# Shaping an antibody against SH3 domain-binding glutamic acid-rich-like protein

The target is SH3 domain-binding glutamic acid-rich-like protein, or a domain of it: SCISLLVAGTSGIKKKQQDVLGFLEANKIGFEEKDIAANEENRKWMRENVPENSRPATGYPLPPQIFNESQYRGDYDAFFEARENNAVYAFLGLTAPPGSKV

The starting binder is an antibody Fv with a heavy and a light chain: VH: QVQLVQSGAEVKKPGSSVKVSCKASGGVIYIHPIGWVRQAPGQGLEWVGSVDAMLGLINYARKFQGRVTITADKSSNIAYMELTSLRFEDTAVYYCARAKEYYDIETDRIILSYMDVWGQGTTVTVSS VL: QSALTQPPSASGSPGQSVTISCTGTYNDGEKYGSVSWYQQHAGKVPKLMIFEVNMRPSGVPDRFSGSKSGNTASLTVSGLQAEDEADYYCSSTPIKTNTVVFGGGTKLTVL

This is the structural model for those sequences.
Amino acid sequence: SCISLLVAGTSGIKKKQQDVLGFLEANKIGFEEKDIAANEENRKWMRENVPENSRPATGYPLPPQIFNESQYRGDYDAFFEARENNAVYAFLGLTAPPGSKV
Amino acid sequence: QVQLVQSGAEVKKPGSSVKVSCKASGGVIYIHPIGWVRQAPGQGLEWVGSVDAMLGLINYARKFQGRVTITADKSSNIAYMELTSLRFEDTAVYYCARAKEYYDIETDRIILSYMDVWGQGTTVTVSS
Amino acid sequence: QSALTQPPSASGSPGQSVTISCTGTYNDGEKYGSVSWYQQHAGKVPKLMIFEVNMRPSGVPDRFSGSKSGNTASLTVSGLQAEDEADYYCSSTPIKTNTVVFGGGTKLTVL
């Protein structure tokens, strides 16, 4: 499976994006970034894959938006809750490594 | 199941200040914007301003610029609204509310959207 | 200055439908952001009924629906019940100012 993050290159949301990215890197979870600000194909991908009820009527859902393959997992709020509950692998749709405490 | 509980009613004199607190339970306050909305007796809802502590975004309605300070304290899980130089027309119920944001690509800005969780309100009465 | 205009009142009989409008009245190409609707019973706190134009929070009955056409958003309450009698406010955030605006409110009376 492949984790994808919909991101934007604005300084205003870097803190939430970096919190997620830093966690994935620290736990050696593979991911790719899909920047929607600079890349029209990523905006098209977002429209095709983010559930309709998770898209704002105007603009874009607040990055980061988290996917496993094309399955929507959630936004920063959902990630934050999963980490607080030591359930991040389940949130990502992944199997935790043996002995994992996250 | 986040809940917002506000401080109690206040009676203040003109020219003084009030600081209303808004404590969250069942979730953390600093990862969402906290907005403040007031309602004078018999009147509609009026935006005062908001803070998004994690993203460092502050938004005050023009009418209150210079008189209001909105903050959120991560360690206590409490947001505050302080309004100074009180006038009789500041008599109102003041609500705190958790808000949501979206990204506007054309302006590259984070825009406030809606308020999904509301506190019970704090009545502030300004009288001499 | 408020950019959102609502009728001051609306009414309907039990079982009927009522639509409340919310029209943006701003100049120079300023546009609505996302529209939301709030219900407020007398003496109570506001409650979110519709967000993102037409989405309902969990626990809000499906007889409440929202729509938007041009600069006018609409809240429709179908199958009116006595408990729907309340004040209703629309809200949006003009993108230019990023400052939340509420409509003036509509008092809904169930006859």
């Amino acid at each position: 499976s492949c984790i994808s993050l919909l991101v934007a290159g604005t300084s205003g949301i870097k803190k939430k994006q970096q919190d997620v990215l830093g966690f994935l890197e620290a736990n050696k979870i593979g991911f790719e970034e899909k920047d929607i600000a600079a890349n029209e194909e990523n905006r098209k991908w977002m429209r095709e894959n983010v559930p309709e009820n998770s898209r704002p009527a105007t603009g874009y859902p607040l990055p980061p938006q988290i996917f496993n393959e094309s399955q929507y997992r959630g936004d920063y709020d959902a990630f934050f809750e999963a980490r607080e509950n030591n359930a991040v692998y389940a949130f990502l749709g992944l199997t935790a490594p043996p002995g994992s405490k996250v | 199941q986040v809940q917002l509980v506000q401080s109690g009613a206040e009676v203040k004199k003109p020219g003084s200040s009030v600081k209303v607190s808004c404590k969250a339970s069942g979730g953390v306050i600093y990862i969402h914007p906290i907005g403040w909305v007031r309602q004078a007796p018999g009147q509609g809802l009026e935006w005062v301003g908001s803070v998004d502590a994690m993203l460092g975004l502050i938004n005050y309605a023009r009418k209150f610029q210079g008189r209001v300070t909105i903050t959120a304290d991560k360690s206590s899980n409490i947001a505050y609204m302080e309004l100074t130089s009180l006038r009789f027309e500041d008599t109102a119920v003041y609500y705190c509310a958790r808000a949501k944001e979206y990204y506007d690509i054309e302006t590259d800005r984070i825009i406030l959207s809606y308020m999904d969780v509301w506190g019970q309100g704090t009545t502030v009465t300004v009288s001499s | 200055q408020s950019a959102l205009t609502q009728p001051p009142s609306a009414s309907g009989s039990p079982g009927q439908s009522v639509t409340i409008s919310c029209t943006g009245t701003y100049n120079d190409g300023e546009k609505y952001g996302s529209v939301s609707w709030y219900q407020q019973h007398a003496g109570k706190v506001p409650k979110l009924m519709i967000f993102e134009v037409n989405m309902r929070p969990s626990g809000v009955p499906d007889r409440f629906s929202g729509s938007k056409s041009g600069n006018t958003a609409s809240l429709t309450v179908s199958g009116l019940q006595a408990e729907d009698e309340a004040d209703y406010y629309c809200s949006s955030t003009p993108i230019k100012t990023n400052t939340v605006v509420f409509g003036g409110g509509t008092k809904l009376t169930v006859l």

Residues are numbered sequentially along each chain, without an antibody numbering scheme. All structures and effects on binding here are computed, and none has been tested experimentally.

The site combines loops and helices. Heavy CDR3 lies across the target's loops, including the stretch from Pro56 to Pro63, and heavy Lys100 pairs with target Asp77. Heavy CDR1 and CDR2 meet the helical residues Lys16, Tyr76 and Phe80, while light CDR2 touches target Asn53, Pro56 and Ala57. Each mutant is built from and compared with the working design, the best so far.

## Light-chain loops and heavy CDR3

What does arginine do in place of light Met55?

Result: The change is predicted to be harmless, and the starting sequence remains the working design. Methionine rests against target Asn53. Arginine keeps that contact and adds hydrogen bonds to the backbone of target Glu52, Asn53 and Arg55. Such bonds may only replace those the loop would make with water, which could explain the lack of gain.

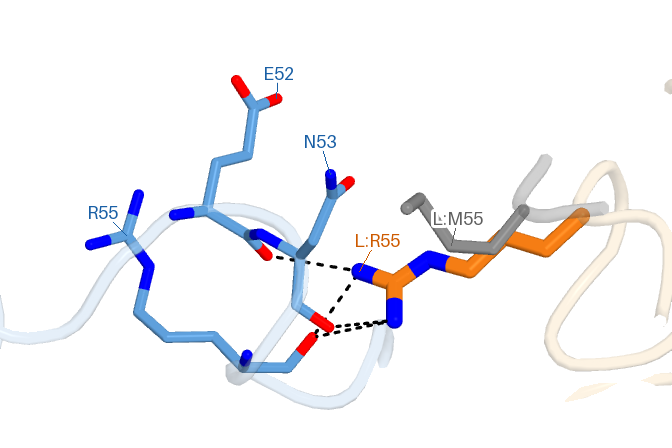
Arginine in place of light Met55, near target Glu52, Asn53 and Arg55, with the old side chain gray, the new one orange and target residues blue. In every panel, a dashed line is a polar contact in that particular model; a bond that most other predictions lack is treated as absent in the text.

What about valine in place of heavy Ile105, with isoleucine in place of light Ser34?

Result: Together they are predicted to be neutral and are not kept. The shorter valine holds on to target Arg43 and Tyr60 but loses Ala37. Light Ser34 only grazes target Thr58, whereas isoleucine leans on Pro56. Elsewhere, heavy Tyr103 leaves target Thr10, and light Glu52 loses its hydrogen bond to the Ala57 backbone. Gains and losses may cancel.

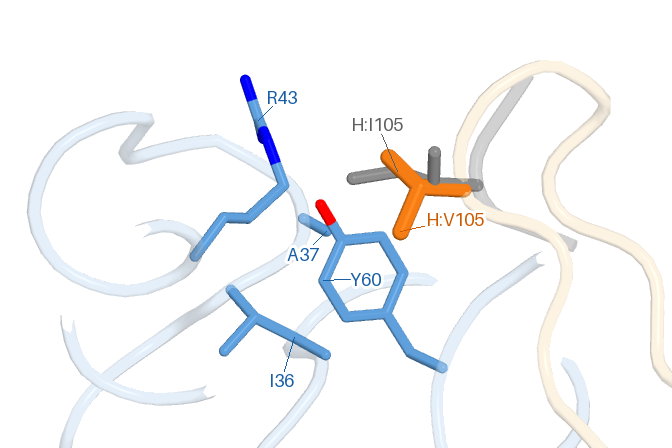
Valine in place of heavy Ile105, with target Ile36, Ala37, Arg43 and Tyr60.

How does valine fare in place of heavy Ile110?

Result: This trim is predicted to be harmless, though no improvement, so isoleucine stays. Isoleucine touches target Gly12, Ile13 and Leu62, while valine reaches only Leu62. That remaining hydrophobic contact seems sufficient.

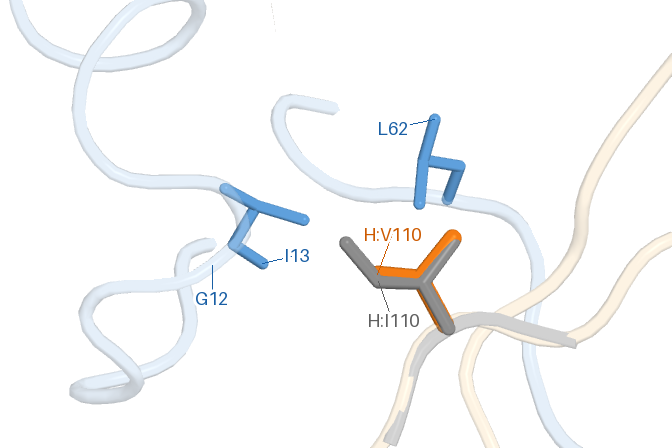
Valine in place of heavy Ile110, with target Gly12, Ile13 and Leu62.

What happens with leucine in place of heavy Asp104 and tyrosine in place of heavy Asp116?

Result: The pair is predicted to be helpful, and this mutant becomes the working design. Neither aspartate has a lasting target contact. Leucine just brushes target Thr58 and Gly59, and tyrosine brushes Asp77. Heavy Lys100 gains a second salt bridge, to target Asp75, while heavy Tyr103 and Ile110 lose touch with Thr10 and Gly12, respectively. Removing two negative charges may ease the approach to an acidic patch, but neither change can be credited alone.

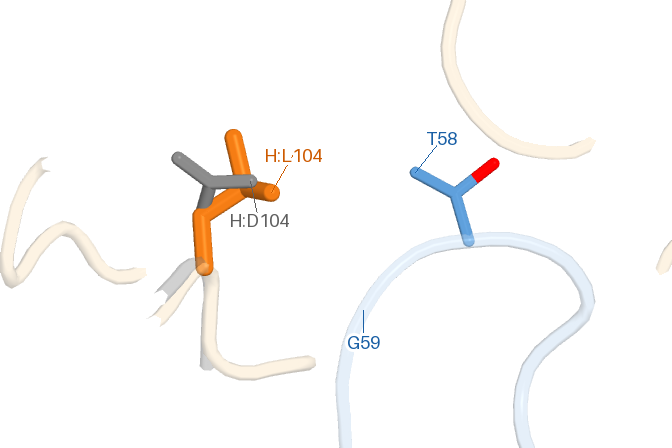
Leucine in place of heavy Asp104, with target Thr58 and Gly59.

What follows from phenylalanine in place of heavy Tyr103, plus asparagine in place of heavy Leu104?

Result: This combination is predicted to be harmful and is dropped. Phenylalanine retains the backbone hydrogen bond with target Tyr60 and the packing against Ala8, Tyr60 and Pro63, but trades Ile36 and Leu62 for Thr10 and Ile13. Asparagine gives up leucine's faint contacts, and heavy Tyr102 gains a hydrogen bond to target Thr58. The cost could come from the repositioned ring, the more polar residue beside it, or both.

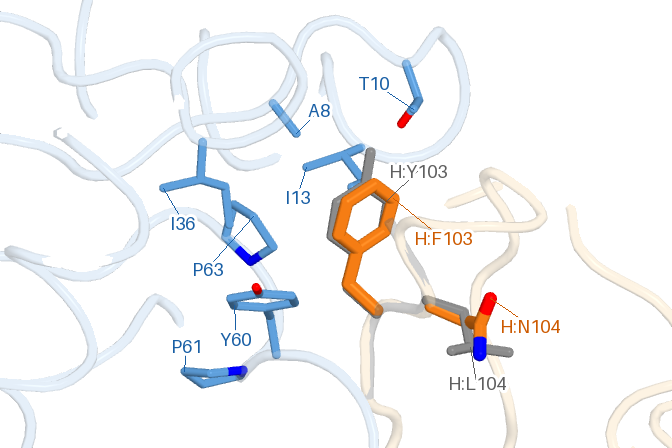
Phenylalanine in place of heavy Tyr103 and asparagine in place of heavy Leu104, with target residues including Ala8, Ile36, Tyr60 and Pro63.

## Around the edges and center of the site

What comes of valine in place of heavy Leu55, with glutamine in place of heavy Tyr116?

Result: The predicted effect is neutral, and the working design stands. Leucine lies against target Ile13 and Lys16, whereas valine scarcely reaches Gly12. Glutamine loses tyrosine's glancing contact with target Asp77, and heavy Asp108 picks up a hydrogen bond to Thr10. In this pairing, position 116 apparently does without an aromatic ring.

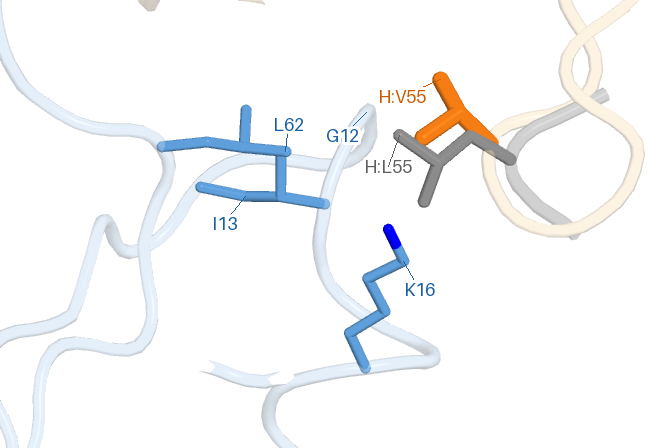
Valine in place of heavy Leu55, with target Gly12, Ile13, Lys16 and Leu62.

How does the design respond to valine in place of light Gly29?

Result: Valine is predicted to be harmful, so glycine stays. Neither keeps a contact with the target, and the interface offers no explanation. Glycine allows backbone angles that valine resists, so the shape of light CDR1 may be involved.

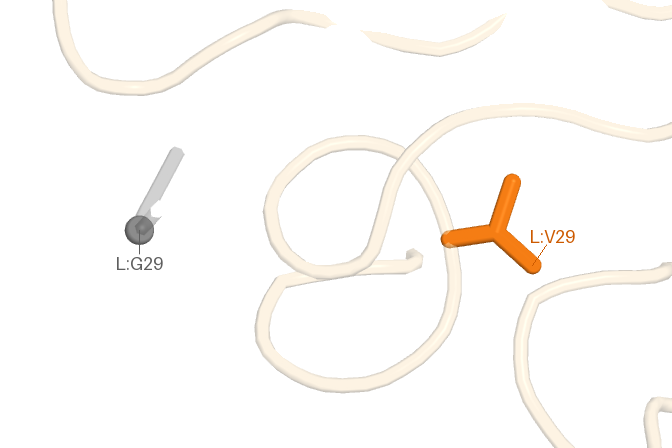
Valine in place of light Gly29, with the old binder laid onto the new pose and no target residue close enough to draw.

What if leucine stands in place of both heavy Tyr103 and light Met55?

Result: The two changes are predicted to be harmless but bring no gain, and are set aside. Heavy Leu103 loses the packing against target Ala8, Ile36, Tyr60 and Leu62, keeps Pro63 and adds Ile13. Its backbone hydrogen bond with Tyr60 survives. Light Leu55 touches target Asn53 as methionine does. A hydrophobic side chain without a ring thus appears workable at heavy 103, at least in this combination.

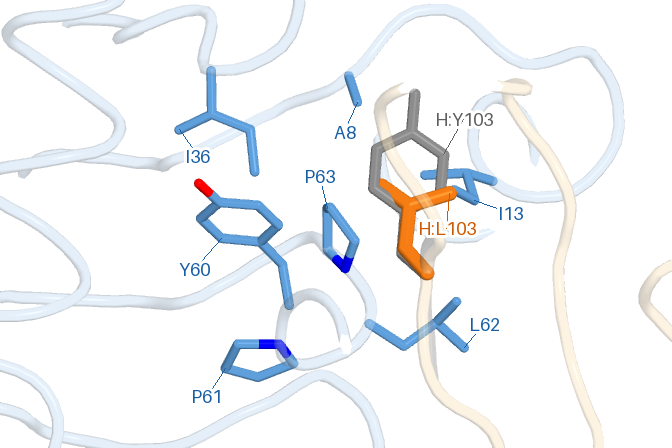
Leucine in place of heavy Tyr103, with target residues including Ile13, Tyr60, Leu62 and Pro63.

What is the effect of methionine in place of heavy Glu101?

Result: This mutant is predicted to be neutral and is not carried forward. Both side chains only skim target Leu62, so methionine's hydrophobicity seems to find little use. Elsewhere, heavy Asp52 forms a salt bridge with target Lys16, and heavy Tyr103 stops packing against Tyr60.

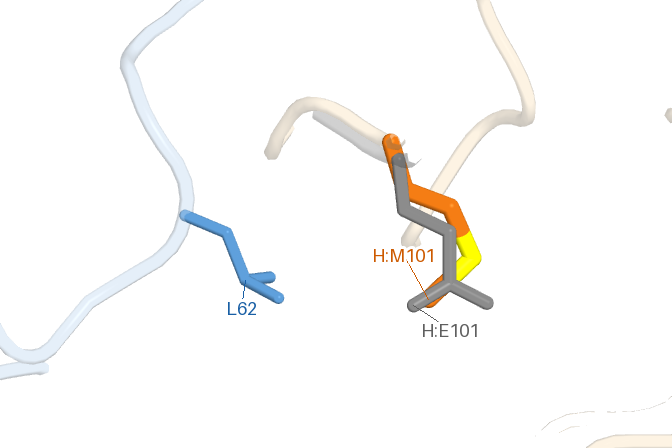
Methionine in place of heavy Glu101, with target Leu62.

What does threonine do in place of heavy Tyr30?

Result: The prediction is that it is harmful, and tyrosine is retained. Neither residue contacts the target consistently in this comparison, so the contacts leave the loss unexplained. A large side chain may help support heavy CDR1.

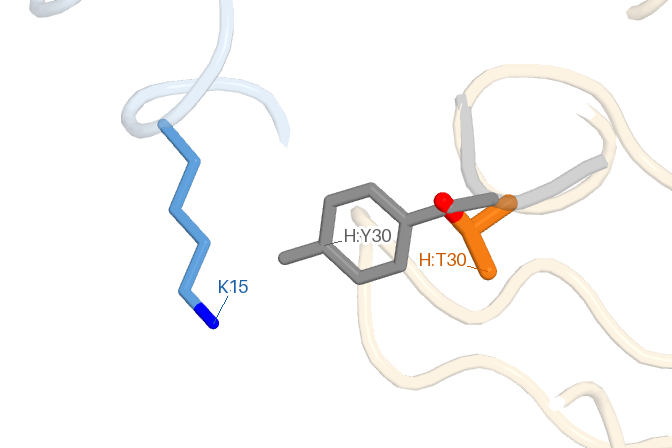
Threonine in place of heavy Tyr30, with target Lys15.

What about proline in place of light Met55?

Result: Proline is predicted to be harmless, with no gain to justify keeping it. The contact with target Asn53 disappears and nothing replaces it. Since arginine, leucine and proline all appear in neutral mutants, this position probably contributes little.

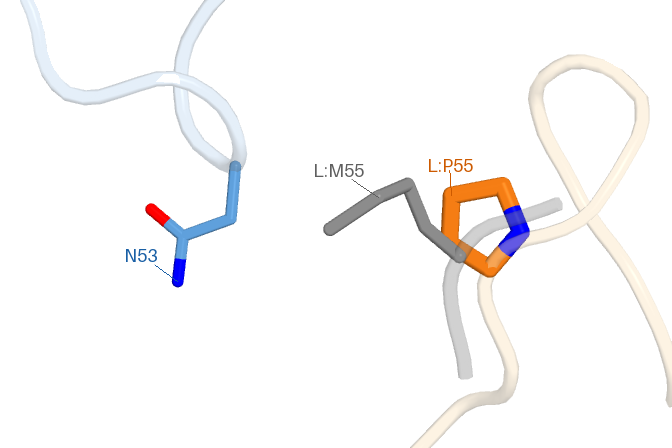
Proline in place of light Met55, with target Asn53.

What happens with glutamate in place of heavy Tyr102?

Result: The change is predicted to be harmful and is discarded. Tyrosine covers target Pro56, Thr58 and Gly59, while glutamate hardly reaches Thr58. Neighboring heavy Tyr103 loses both its packing and its backbone hydrogen bond with target Tyr60, although heavy Ile110 gains Thr10 and Gly12. A broad ring suits a surface of proline and glycine better than a carboxylate does, and it may also hold the adjacent backbone in position.

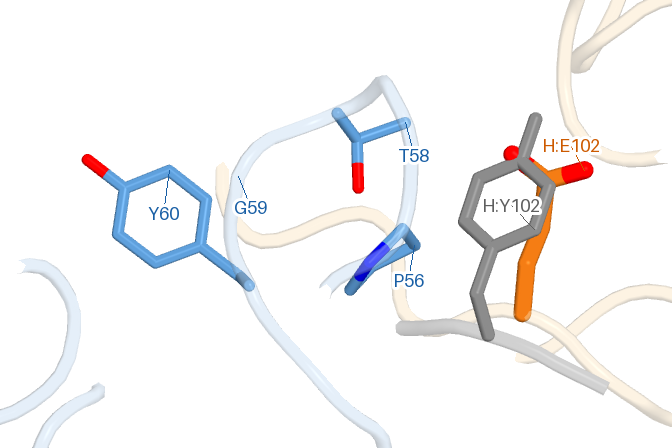
Glutamate in place of heavy Tyr102, with target Pro56, Thr58, Gly59 and Tyr60.

## Heavy CDR1, the CDR2 loops and heavy CDR3

How does tryptophan fare in place of heavy Tyr30?

Result: Tryptophan is predicted to be neutral, leaving the working design as it is. Like tyrosine, it has no persistent target contact. Heavy Ile31 loses its backbone hydrogen bond to target Lys16 and its contact with Tyr76, and heavy Tyr103 loses its packing against Tyr60. Set beside the threonine mutant, this suggests that bulk or aromatic character matters at position 30.

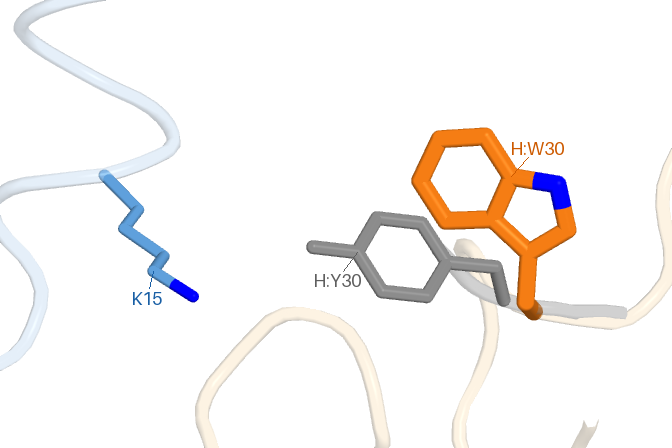
Tryptophan in place of heavy Tyr30, with target Lys15.

What does lysine do in place of light Asn54?

Result: Lysine is predicted to be helpful and joins the working design. Asparagine has no regular partner on the target, but the longer, positively charged lysine forms a salt bridge with target Glu52. This charge pairing is the likely source of the gain.

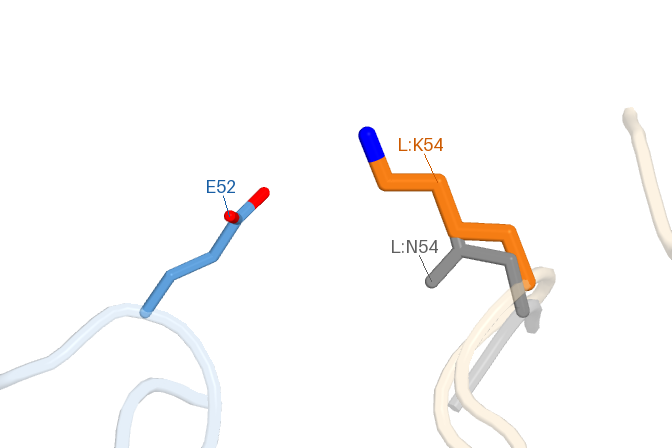
Lysine in place of light Asn54, with target Glu52.

What follows from histidine in place of heavy Asp52?

Result: The change is predicted to be helpful, and the working design takes it on. Aspartate makes no stable target contact in the working design, whereas histidine hydrogen-bonds to target Lys16. Heavy Leu55 gains packing against target Ile13, and heavy Glu101 against Leu62. Heavy Asp108 exchanges its contact with target Thr10 for a hydrogen bond to Ser11. Although aspartate looks like the natural partner for lysine, histidine may fit better and help its neighbors settle.

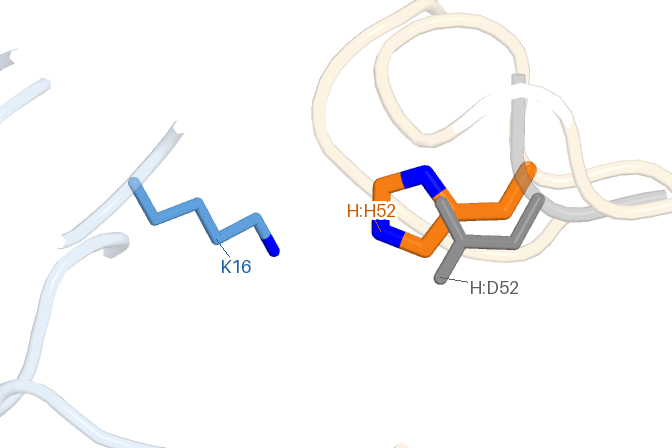
Histidine in place of heavy Asp52, with target Lys16.

What is the effect of arginine in place of heavy Asp108?

Result: This mutant is predicted to be harmful, so aspartate remains. Aspartate nestles against target Ser11 and hydrogen-bonds to it and to the Gly12 backbone. Arginine loses all of this and merely rests on Thr10. The loop seems to suit a short hydrogen-bond acceptor better than a long, positive donor.

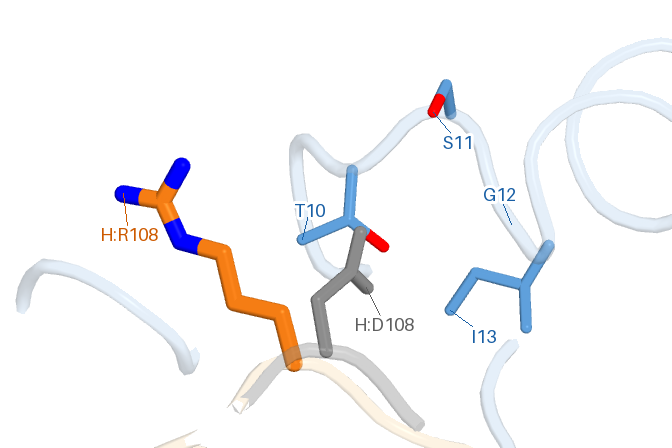
Arginine in place of heavy Asp108, with target Thr10, Ser11, Gly12 and Ile13.

## The whole interface

The best design carries heavy His52, Leu104 and Tyr116, and light Lys54. It is predicted to be far better than the start, and its interface is modeled with confidence.

Its sequence is: VH: QVQLVQSGAEVKKPGSSVKVSCKASGGVIYIHPIGWVRQAPGQGLEWVGSVHAMLGLINYARKFQGRVTITADKSSNIAYMELTSLRFEDTAVYYCARAKEYYLIETDRIILSYMYVWGQGTTVTVSS VL: QSALTQPPSASGSPGQSVTISCTGTYNDGEKYGSVSWYQQHAGKVPKLMIFEVKMRPSGVPDRFSGSKSGNTASLTVSGLQAEDEADYYCSSTPIKTNTVVFGGGTKLTVL

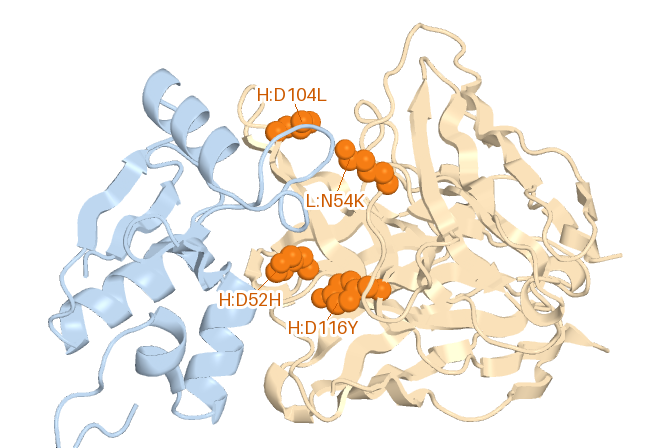
The final complex, with the target pale blue, the binder pale orange and side chains that differ from the start as orange spheres.

The predictions favor a heavy CDR3 that covers the target's loop from Pro56 to Pro63. That means an aromatic ring at heavy 102 and a hydrophobic residue at heavy 103 whose backbone bonds with target Tyr60. Branched hydrophobic residues suit heavy 105, against target Arg43 and Tyr60, and heavy 110, against Leu62.

Around this center, the favored polar partners are light Lys54 for target Glu52, heavy His52 for Lys16, and heavy Asp108 for Ser11 and Gly12. Heavy Lys100 pairs with target Asp75 and Asp77, and uncharged residues at heavy 104 and 116, taken together, are preferred to aspartates. Heavy 30 favors a large aromatic residue, and in the final model Tyr30 joins heavy Val28 and Ile31 against target Phe80. Light 55 is permissive.

The predictions argue against glutamate at heavy 102, arginine at heavy 108, threonine at heavy 30, valine at light 29, and phenylalanine at heavy 103 combined with asparagine at heavy 104.